User: The target is the N-terminal domain of glutathione S-transferase 1 from Onchocerca volvulus: EKYTLTYFNGRGRAEVIRLLFALANVSYEDNRITRDEWKYLKPRTPFGHVPMLNVSGNVLGESHAIELLLGGRFGLLG

The starting binder is an antibody Fv: VH: QVQLVQSGAEVKKPGASVKVSCKASGYTFTSYLIHWVRQAPGQGLEWMGRIYTKVGDTKYAPRLQDRVTMTRDTSTSTVYMELSSLRSEDTAVYYCARDQDGGLAYWGQGTTVTVSS VL: DVVMTQSPLSLPVTLGQPASISCKSSQSLLDSDGITYLNWFQQRPGQSPRRLIYWATDRDSGVPDRFSGSGSGTDFTLKISRVEAEDVGVYYCMQSLEEPYTFGQGTRLEIK

The predicted pose of the binder on its target:
């Protein structure tokens, strides 16, 4: 599957998500956006929030939902 | 060392068009928006519009929307502003500027456009 | 469109004395992200504008600490604690909350 994570260039709410990809050794596109870019993009997104994860064309918002999905898929929910 | 370098001064007659270039360097061109701002002699600053360089999407000031076009060439990291149907009131210095932190942090040197008979 | 109103429009100041410029917006510049989208620019004679302040209070890189921004909502102030000869020019506030971006009329600072 193809994963694209969209978030700012920083740790913030995307840090756990990035760590899950790293721990699972799963490739993804790390789409780091600027705040100025986000001001433009925000009204044009399904949720109006980052982080967002695109999973083969399906876009998920909400950092905790993304963490649970990836944790489940990667066997990391401990 | 973000730099925005604009094309040189232009003298135009009423009814003509002008196209000003703004070449960007020192940063990832497609990760920022470029704005255009003009300043008539002895006057304040007027925002003309902006372009999202990643996809080429634009927004223009309503006063100018019928006459202004902004484009970009990602292969040369250059933004263009074209203003058509020029009038004497369009005589101004035209600046390109890049957003950062919700404001226009970096400015080009300006391009003087003179519209006279 | 958000209207930005500056006062005074002309500001003669004695060297070494403080200066203060007011900027009022027709609506709050505070966005839902907690950021106030108010900027201050300096334009020296014959030069491009230079950003001094963003987010109402934050100094841009390389801006001397004698420049400070304050205010919130709709009322903003740029202060220069001790005016120097190099501070001569026109100062603009600008809102970047909504497009079109809009500027105040400018305040011309001169040494008297």
């Amino acid at each position: 599957e193809k994963y694209t994570l969209t978030y700012f260039n920083g740790r913030g709410r995307a840090e756990v998500i990035r760590l899950l990809f790293a721990l699972a050794n799963v490739s993804y596109e790390d789409n780091r956006i600027t705040r100025d870019e986000w001001k433009y993009l925000k009204p044009r997104t399904p949720f109006g929030h980052v982080p967002m994860l695109n999973v083969s064309g399906n876009v998920l918002g909400e950092s905790h939902a993304i963490e649970l999905l990836l944790g489940g898929r990667f066997g990391l929910l401990g | 060392q973000v730099q925005l370098v604009q094309s040189g001064a232009e003298v135009k007659k009423p009814g003509a068009s002008v196209k000003v270039s703004c070449k960007a360097s020192g940063y990832t061109f497609t990760s920022y928006l470029i704005h255009w701002v003009r300043q008539a002699p002895g006057q304040g600053l007027e925002w003309m519009g902006r372009i999202y360089t990643k996809v080429g999407d634009t927004k223009y000031a309503p006063r100018l929307q019928d006459r202004v076009t902004m484009t970009r060439d990602t292969s040369t990291s250059t933004v263009y502003m074209e203003l058509s149907s020029l009038r004497s009131e369009d005589t101004a210095v035209y600046y390109c500027a890049r957003d950062q932190d919700g404001g226009l942090a970096y400015w080009g040197q300006g391009t003087t456009v003179t519209v006279s008979s | 469109d958000v209207v930005m109103t500056q006062s005074p429009l002309s500001l003669p100041v004695t060297l070494g004395q403080p200066a203060s410029i007011s900027c009022k917006s027709s609506q709050s510049l505070l966005d839902s992200d907690g950021i106030t989208y108010l900027n201050w620019f300096q334009q020296r004679p014959g030069q491009s504008p230079r950003r001094l302040i963003y987010w109402a209070t934050d100094r841009d890189s390389g801006v001397p600490d004698r420049f400070s921004g304050s205010g919130s909502g709709t009322d903003f102030t740029l202060k220069i604690s001790r005016v120097e000869a190099e501070d001569v020019g026109v100062y603009y506030c600008m809102q970047s909350l909504e497009e079109p971006y809009t500027f105040g009329q400018g305040t011309r600072l001169e040494i008297k």

Where do they meet?

Reply: The heavy chain's loops contact target Thr34, the helical residues Asp36, Glu37, Tyr40 and Leu41, and Arg44 beyond them. The light chain meets target Lys39. Numbering is sequential along each chain, with no antibody scheme. Every structure and binding effect described here is a computational prediction, not a measurement.

User: Does heavy Lys54Tyr + Gly102Lys weaken or strengthen association with the target?

Reply: It is predicted to weaken it. Heavy Lys54 in CDR-H2 starts with a salt bridge to target Glu37, and heavy Gly102 in CDR-H3 with a backbone hydrogen bond to target Asp36. The mutant has no reliable pose. Either the lost charge pair or the added bulk could be responsible.

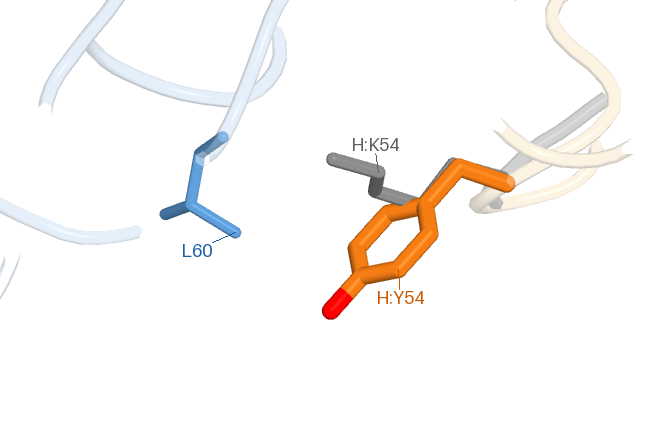
Heavy Lys54Tyr is shown with target Leu60, the old binder overlaid on the new pose, with the old side chain gray, the new one orange and the target blue. Each close-up shows one of several predicted models, with close polar atoms joined by dashes; the text goes by what most predictions agree on, which may be fewer bonds.

User: Could light Ser32Asp cost the binder some of its grip?

Reply: No, the predicted grip stays about as before. Neither residue at this CDR-L1 position holds a target contact. Two backbone hydrogen bonds disappear elsewhere, heavy Gly102 to target Asp36 and light Ser96 to target Lys39, without evident cost. The starting design remains the current lead.

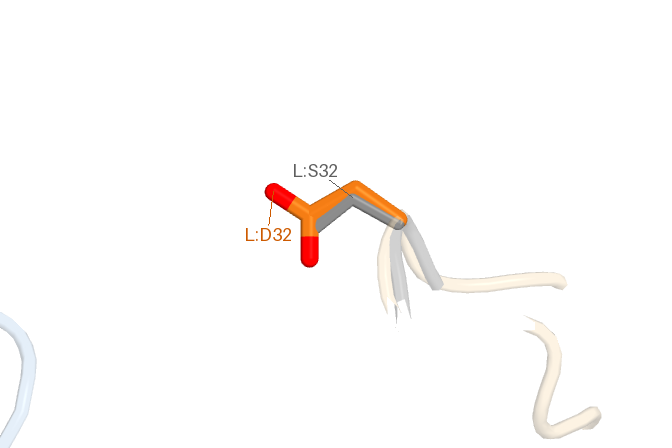
Light Ser32Asp is shown with the old binder overlaid on the new pose and no target residue nearby.

User: Does heavy Asp57Ile make a better or a worse binder?

Reply: A worse one, by prediction. Heavy Asp57 in CDR-H2 forms a salt bridge with target Arg44, which isoleucine cannot do. That loss is a plausible cause, though the mutant's placement is uncertain.

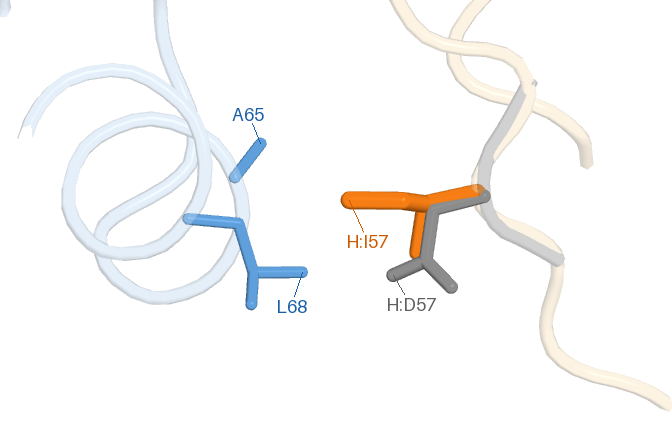
Heavy Asp57Ile is shown with target Ala65 and Leu68, the old binder overlaid on the new pose.

User: Does light Glu98Asp weaken or strengthen the association?

Reply: Neither, as modelled, and it is not kept. This CDR-L3 position has no lasting contact with either acid. The backbone of light Leu97 gains a hydrogen bond to target Lys39, while packing is lost between heavy Leu33 and target Tyr40 and between light Tyr37 and target Lys39. These shifts may cancel.

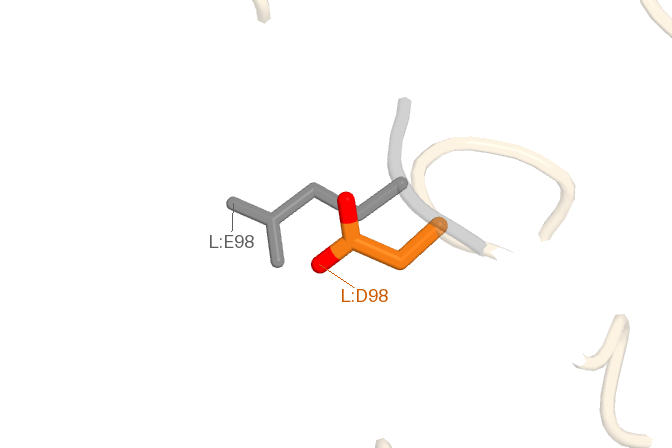
Light Glu98Asp is shown with no target residue close enough to draw.

User: Could heavy Asp57Met loosen the grip?

Reply: Yes, the computed grip loosens, and no dependable pose emerges. Methionine is more flexible than isoleucine but equally unable to pair with target Arg44, which suggests that the carboxylate matters here.

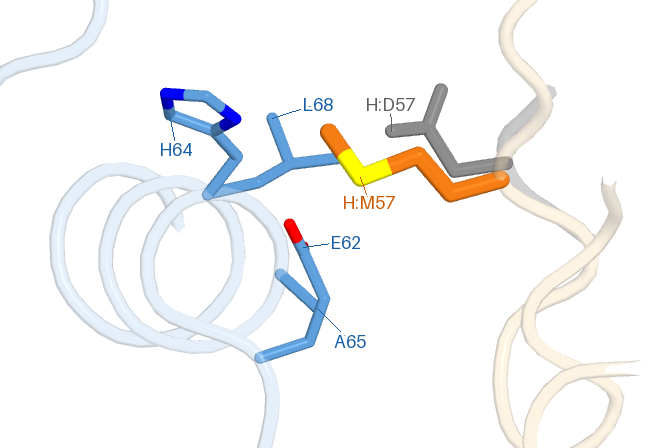
Heavy Asp57Met is shown with target Glu62, His64, Ala65 and Leu68, the old binder overlaid on the new pose.

User: Is the binder better or worse with heavy Tyr52Arg + Asp57Tyr?

Reply: It is predicted to be worse. In the current lead, heavy Tyr52 in CDR-H2 hydrogen bonds to target Glu37 and rests against both it and Leu41. This mutant gives up that ring along with the acid facing target Arg44. Its pose is unresolved, and the two effects cannot be separated.

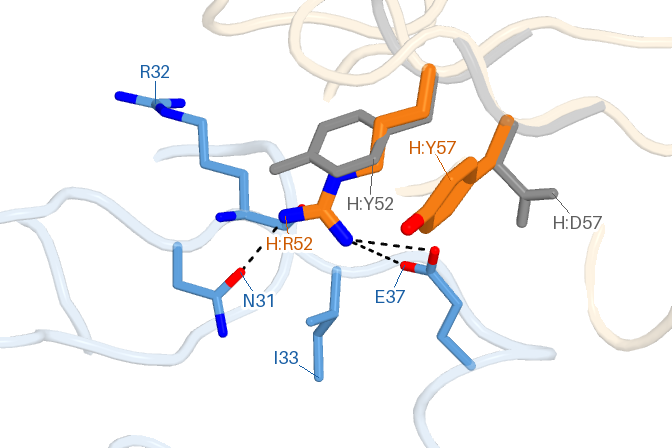
Heavy Tyr52Arg + Asp57Tyr is shown with target Asn31, Arg32, Ile33 and Glu37, the old binder overlaid on the new pose.

User: Does heavy Tyr52Val + Val55Tyr weaken or strengthen binding?

Reply: It weakens predicted binding. Valine lacks the reach and hydroxyl that heavy Tyr52 offers target Glu37, while heavy Val55 has no stable contact to lose. A tyrosine further along the loop apparently does not compensate, although the mutant's geometry is uncertain.

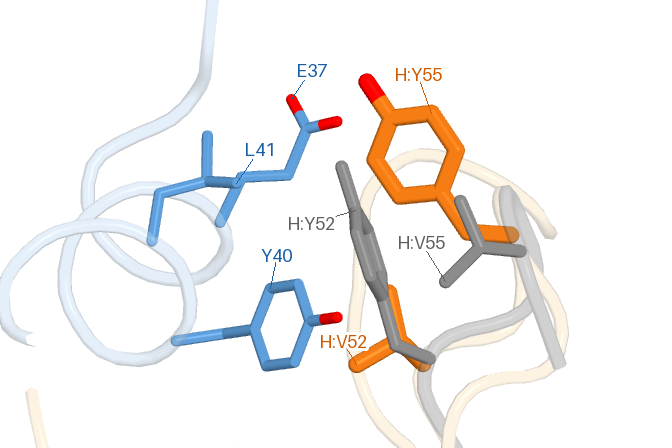
Heavy Tyr52Val + Val55Tyr is shown with target Glu37, Tyr40 and Leu41.

User: Could heavy Tyr52Leu alone cost some grip?

Reply: Yes, the modelled grip loosens. Leucine could in principle lie against target Leu41, but its side chain cannot hydrogen bond to target Glu37. No trustworthy pose results, and hydrophobicity alone seems insufficient.

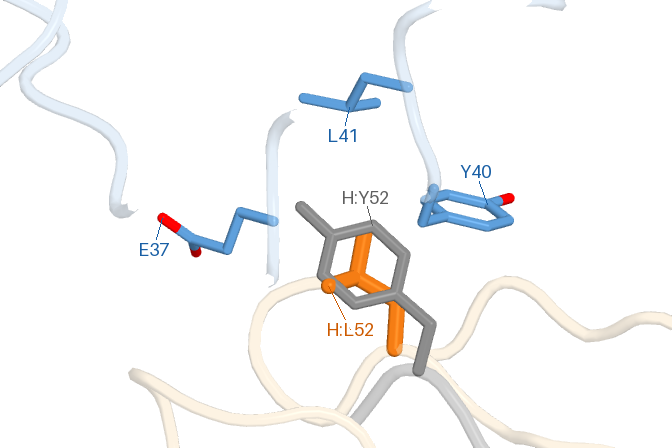
Heavy Tyr52Leu is shown with target Glu37, Tyr40 and Leu41.

User: Would you judge heavy Leu33Arg a better or a worse binder?

Reply: Worse, according to the prediction. Heavy Leu33 in CDR-H1 sits against target Glu37 and Tyr40. Arginine might seem a partner for that glutamate, but the mutant cannot be placed reliably. A long, charged side chain may fit this packed spot poorly.

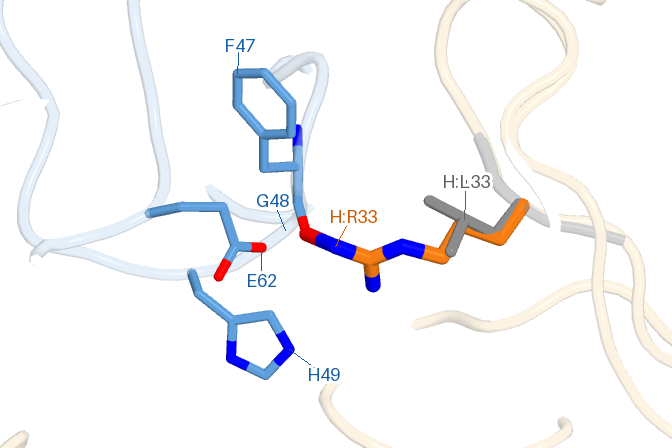
Heavy Leu33Arg is shown with target Phe47, Gly48, His49 and Glu62, the old binder overlaid on the new pose.

User: Does heavy Leu33Phe + Asp99Ser weaken or strengthen the association?

Reply: Neither, as computed, so the current lead stands. Phenylalanine keeps the contact with target Tyr40 and trades Glu37 for Asp36. In CDR-H3, serine replaces an acid close to target Asp36 and hydrogen bonds to that residue. Heavy Arg50 also no longer lies near the like-charged target Arg44. The contacts do not explain why this brings no gain.

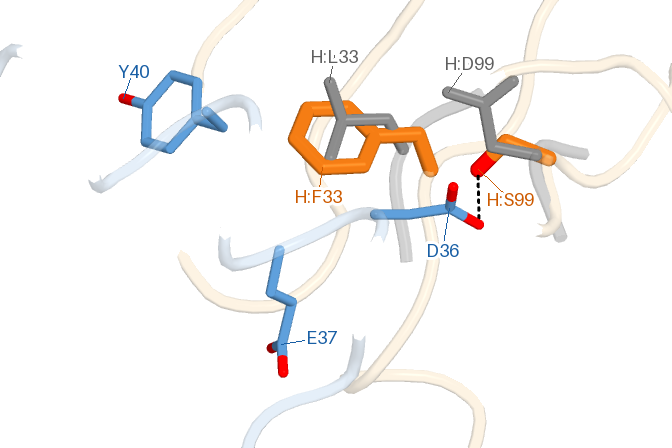
Heavy Leu33Phe + Asp99Ser is shown with target Asp36, Glu37 and Tyr40.

User: Could heavy Gly103Asn + light Ile35Gln reduce the grip?

Reply: No, the expected grip is much the same, and the pair is not kept. Neither original residue, in CDR-H3 and CDR-L1 respectively, contacts the target consistently. The mutant's pose is too uncertain to say more.

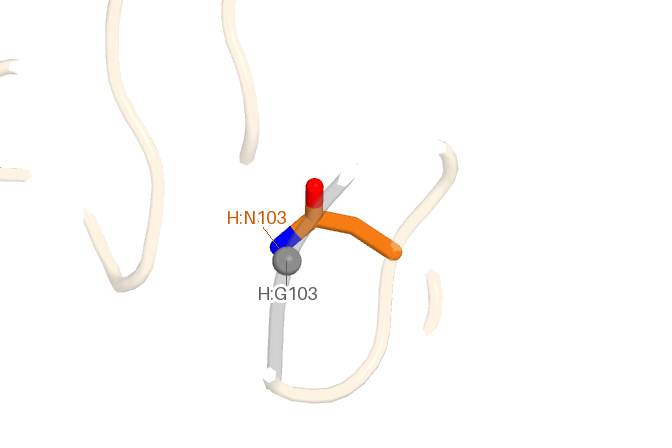
Heavy Gly103Asn is shown with no target residue close enough to draw.

User: Does heavy Tyr52Met give a better or a worse binder?

Reply: A worse one in the prediction, with no settled pose. Methionine has length but neither a flat ring nor a hydroxyl, so it probably cannot reproduce tyrosine's contacts with target Glu37 and Leu41.

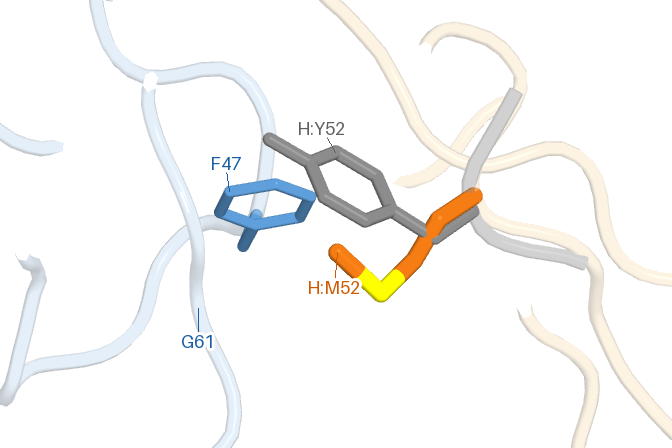
Heavy Tyr52Met is shown with target Phe47 and Gly61, the old binder overlaid on the new pose.

User: Does heavy Ser31Gly weaken or strengthen binding?

Reply: Predicted binding is comparable, and serine stays. Heavy Ser31 in CDR-H1 hydrogen bonds to target Thr34 through its backbone. Glycine could do likewise, but the mutant's pose is too doubtful to confirm it.

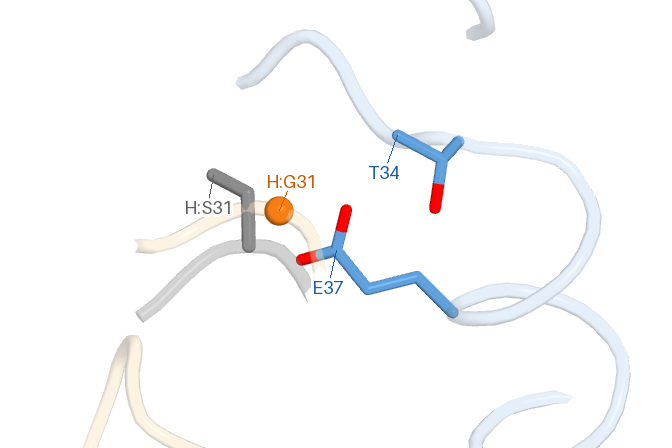
Heavy Ser31Gly is shown with target Thr34 and Glu37.

User: Could heavy Gln100Asn + light Ile35Trp cost any grip?

Reply: No, the modelled grip stays about level. Heavy residue 100 in CDR-H3 only grazes target Asp36 either way, and tryptophan, like isoleucine, finds no steady partner. Light Tyr101 gains a hydrogen bond to target Lys39 without evident benefit. The starting design is still the current lead.

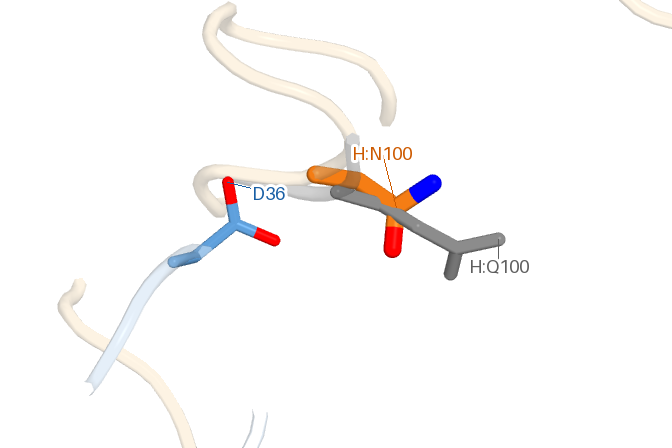
Heavy Gln100Asn is shown with target Asp36.

User: Is heavy Asp99Thr + light Glu98Gln a better or a worse binder?

Reply: A better one by prediction, and it becomes the current lead. Heavy Asp99 puts a negative charge beside target Asp36, whereas neutral threonine packs against that residue. Light residue 98 still makes no steady contact. Relief of repulsion is a reasonable inference, but neither change is isolated, and the earlier mutant containing heavy Asp99Ser removes the same charge without a gain.

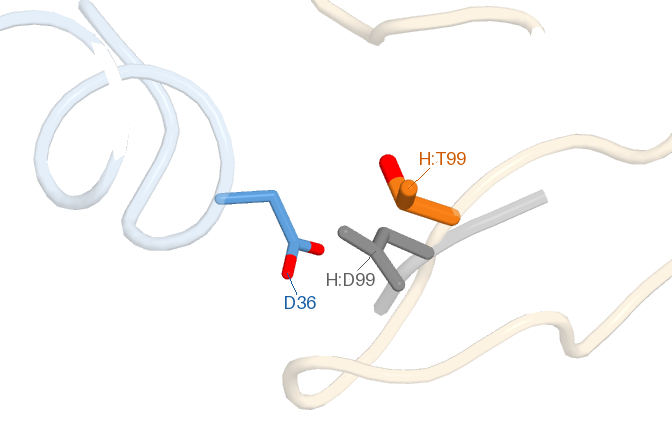
Heavy Asp99Thr is shown with target Asp36.

User: Does adding light Leu97Tyr weaken or strengthen the association?

Reply: It weakens the computed association and is dropped. Either residue at this CDR-L3 position merely brushes target Lys39. Elsewhere, heavy Asp57 regains its salt bridge to target Arg44, absent in the current lead, light Ser32 hydrogen bonds to target Lys42, and light Ile35 meets target Arg35. These added contacts leave the decline unexplained.

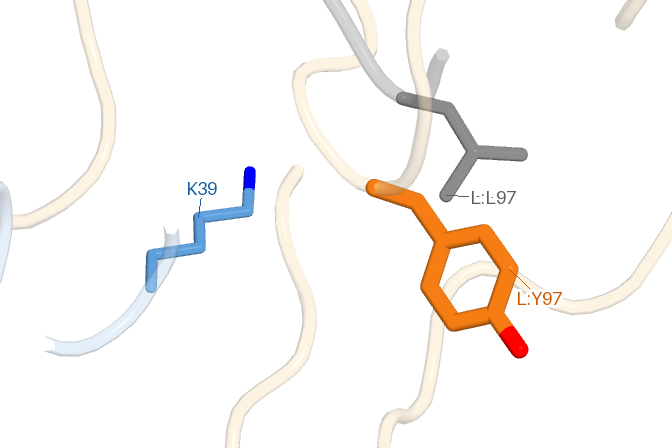
Light Leu97Tyr is shown with target Lys39.

User: Could heavy Tyr52Gln cost the binder some grip?

Reply: Yes, the predicted grip loosens greatly. In the current lead, heavy Tyr52 hydrogen bonds to target Glu37 and lies against both it and Tyr40. Glutamine can donate a hydrogen bond, yet gives no reliable pose, suggesting that polarity cannot replace the ring.

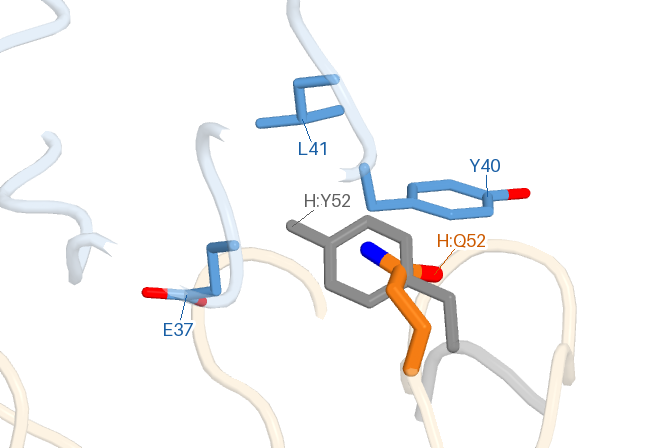
Heavy Tyr52Gln is shown with target Glu37, Tyr40 and Leu41.

User: Does heavy Ser31His make the binder better or worse?

Reply: Slightly better, as modelled, and the change joins the current lead. Histidine keeps the backbone bond to target Thr34, adds hydrogen bonds to target Glu37 and the Arg32 backbone, and nestles against target Ile33 and Glu37. Its larger polar ring probably reaches where serine cannot. Heavy Lys54 loses its salt bridge to target Glu37, which may limit the gain.

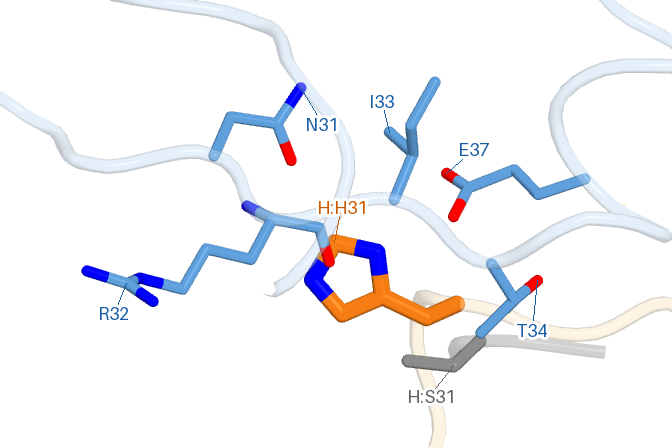
Heavy Ser31His is shown with target Asn31, Arg32, Ile33, Thr34 and Glu37.

User: Does heavy Val55Asn weaken or strengthen binding?

Reply: It strengthens predicted binding slightly and is carried forward. Valine at this CDR-H2 position has no consistent contact, while asparagine just reaches target Tyr40. A polar amide may suit the interface's rim, but so faint a contact explains little.

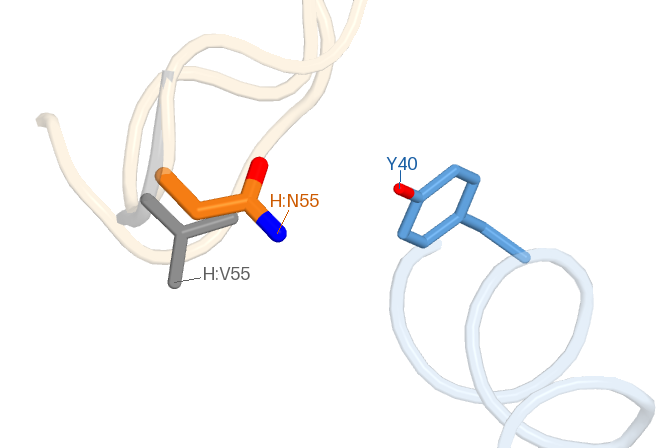
Heavy Val55Asn is shown with target Tyr40.

User: Which design is best overall?

Reply: The one carrying heavy Ser31His + Val55Asn + Asp99Thr and light Glu98Gln: VH: QVQLVQSGAEVKKPGASVKVSCKASGYTFTHYLIHWVRQAPGQGLEWMGRIYTKNGDTKYAPRLQDRVTMTRDTSTSTVYMELSSLRSEDTAVYYCARTQDGGLAYWGQGTTVTVSS VL: DVVMTQSPLSLPVTLGQPASISCKSSQSLLDSDGITYLNWFQQRPGQSPRRLIYWATDRDSGVPDRFSGSGSGTDFTLKISRVEAEDVGVYYCMQSLQEPYTFGQGTRLEIK

It is predicted to bind far better than the starting design, with moderate confidence in the modelled interface.

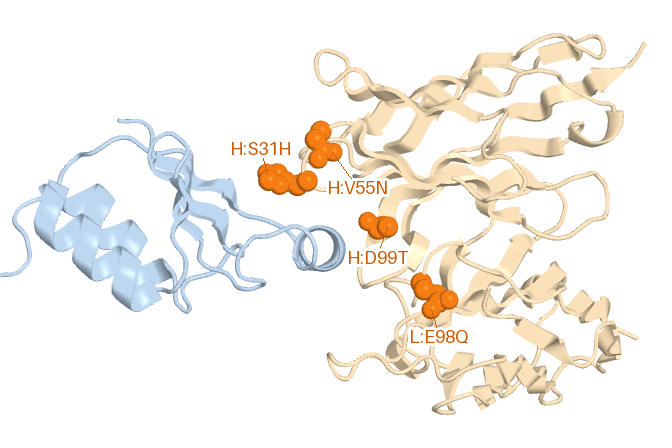
The whole final complex is shown with the target pale blue, the binder pale orange and the side chains that differ from the start as orange spheres.

User: What does this target want from a binder?

Reply: The predictions favor tyrosine at heavy 52, hydrogen bonding to target Glu37 and packing against it, Tyr40 and Leu41. They also favor aspartate at heavy 57, which starts paired with target Arg44 but ends up packing against and hydrogen bonding to target Tyr40. Heavy 33 suits a hydrophobic residue against that same tyrosine. Histidine at heavy 31 adds a little beside target Glu37, and asparagine at heavy 55 a little at the rim. Neutral threonine at heavy 99, facing target Asp36, is supported only together with light Gln98.

Around these, heavy His31 and Tyr32 hold target Thr34, heavy Arg50 rests on target Tyr40, and heavy Lys54 hydrogen bonds to target Asn31. The backbones of heavy Asp101 and Gly102 bond to target Asp36, while target Lys39 takes a salt bridge from light Asp31 and packing from light Tyr37.

The predictions disfavor aliphatic or amide replacements for heavy Tyr52, hydrophobic residues at heavy 57, arginine at heavy 33, tyrosine at light 97, and heavy Lys54Tyr + Gly102Lys as a pair.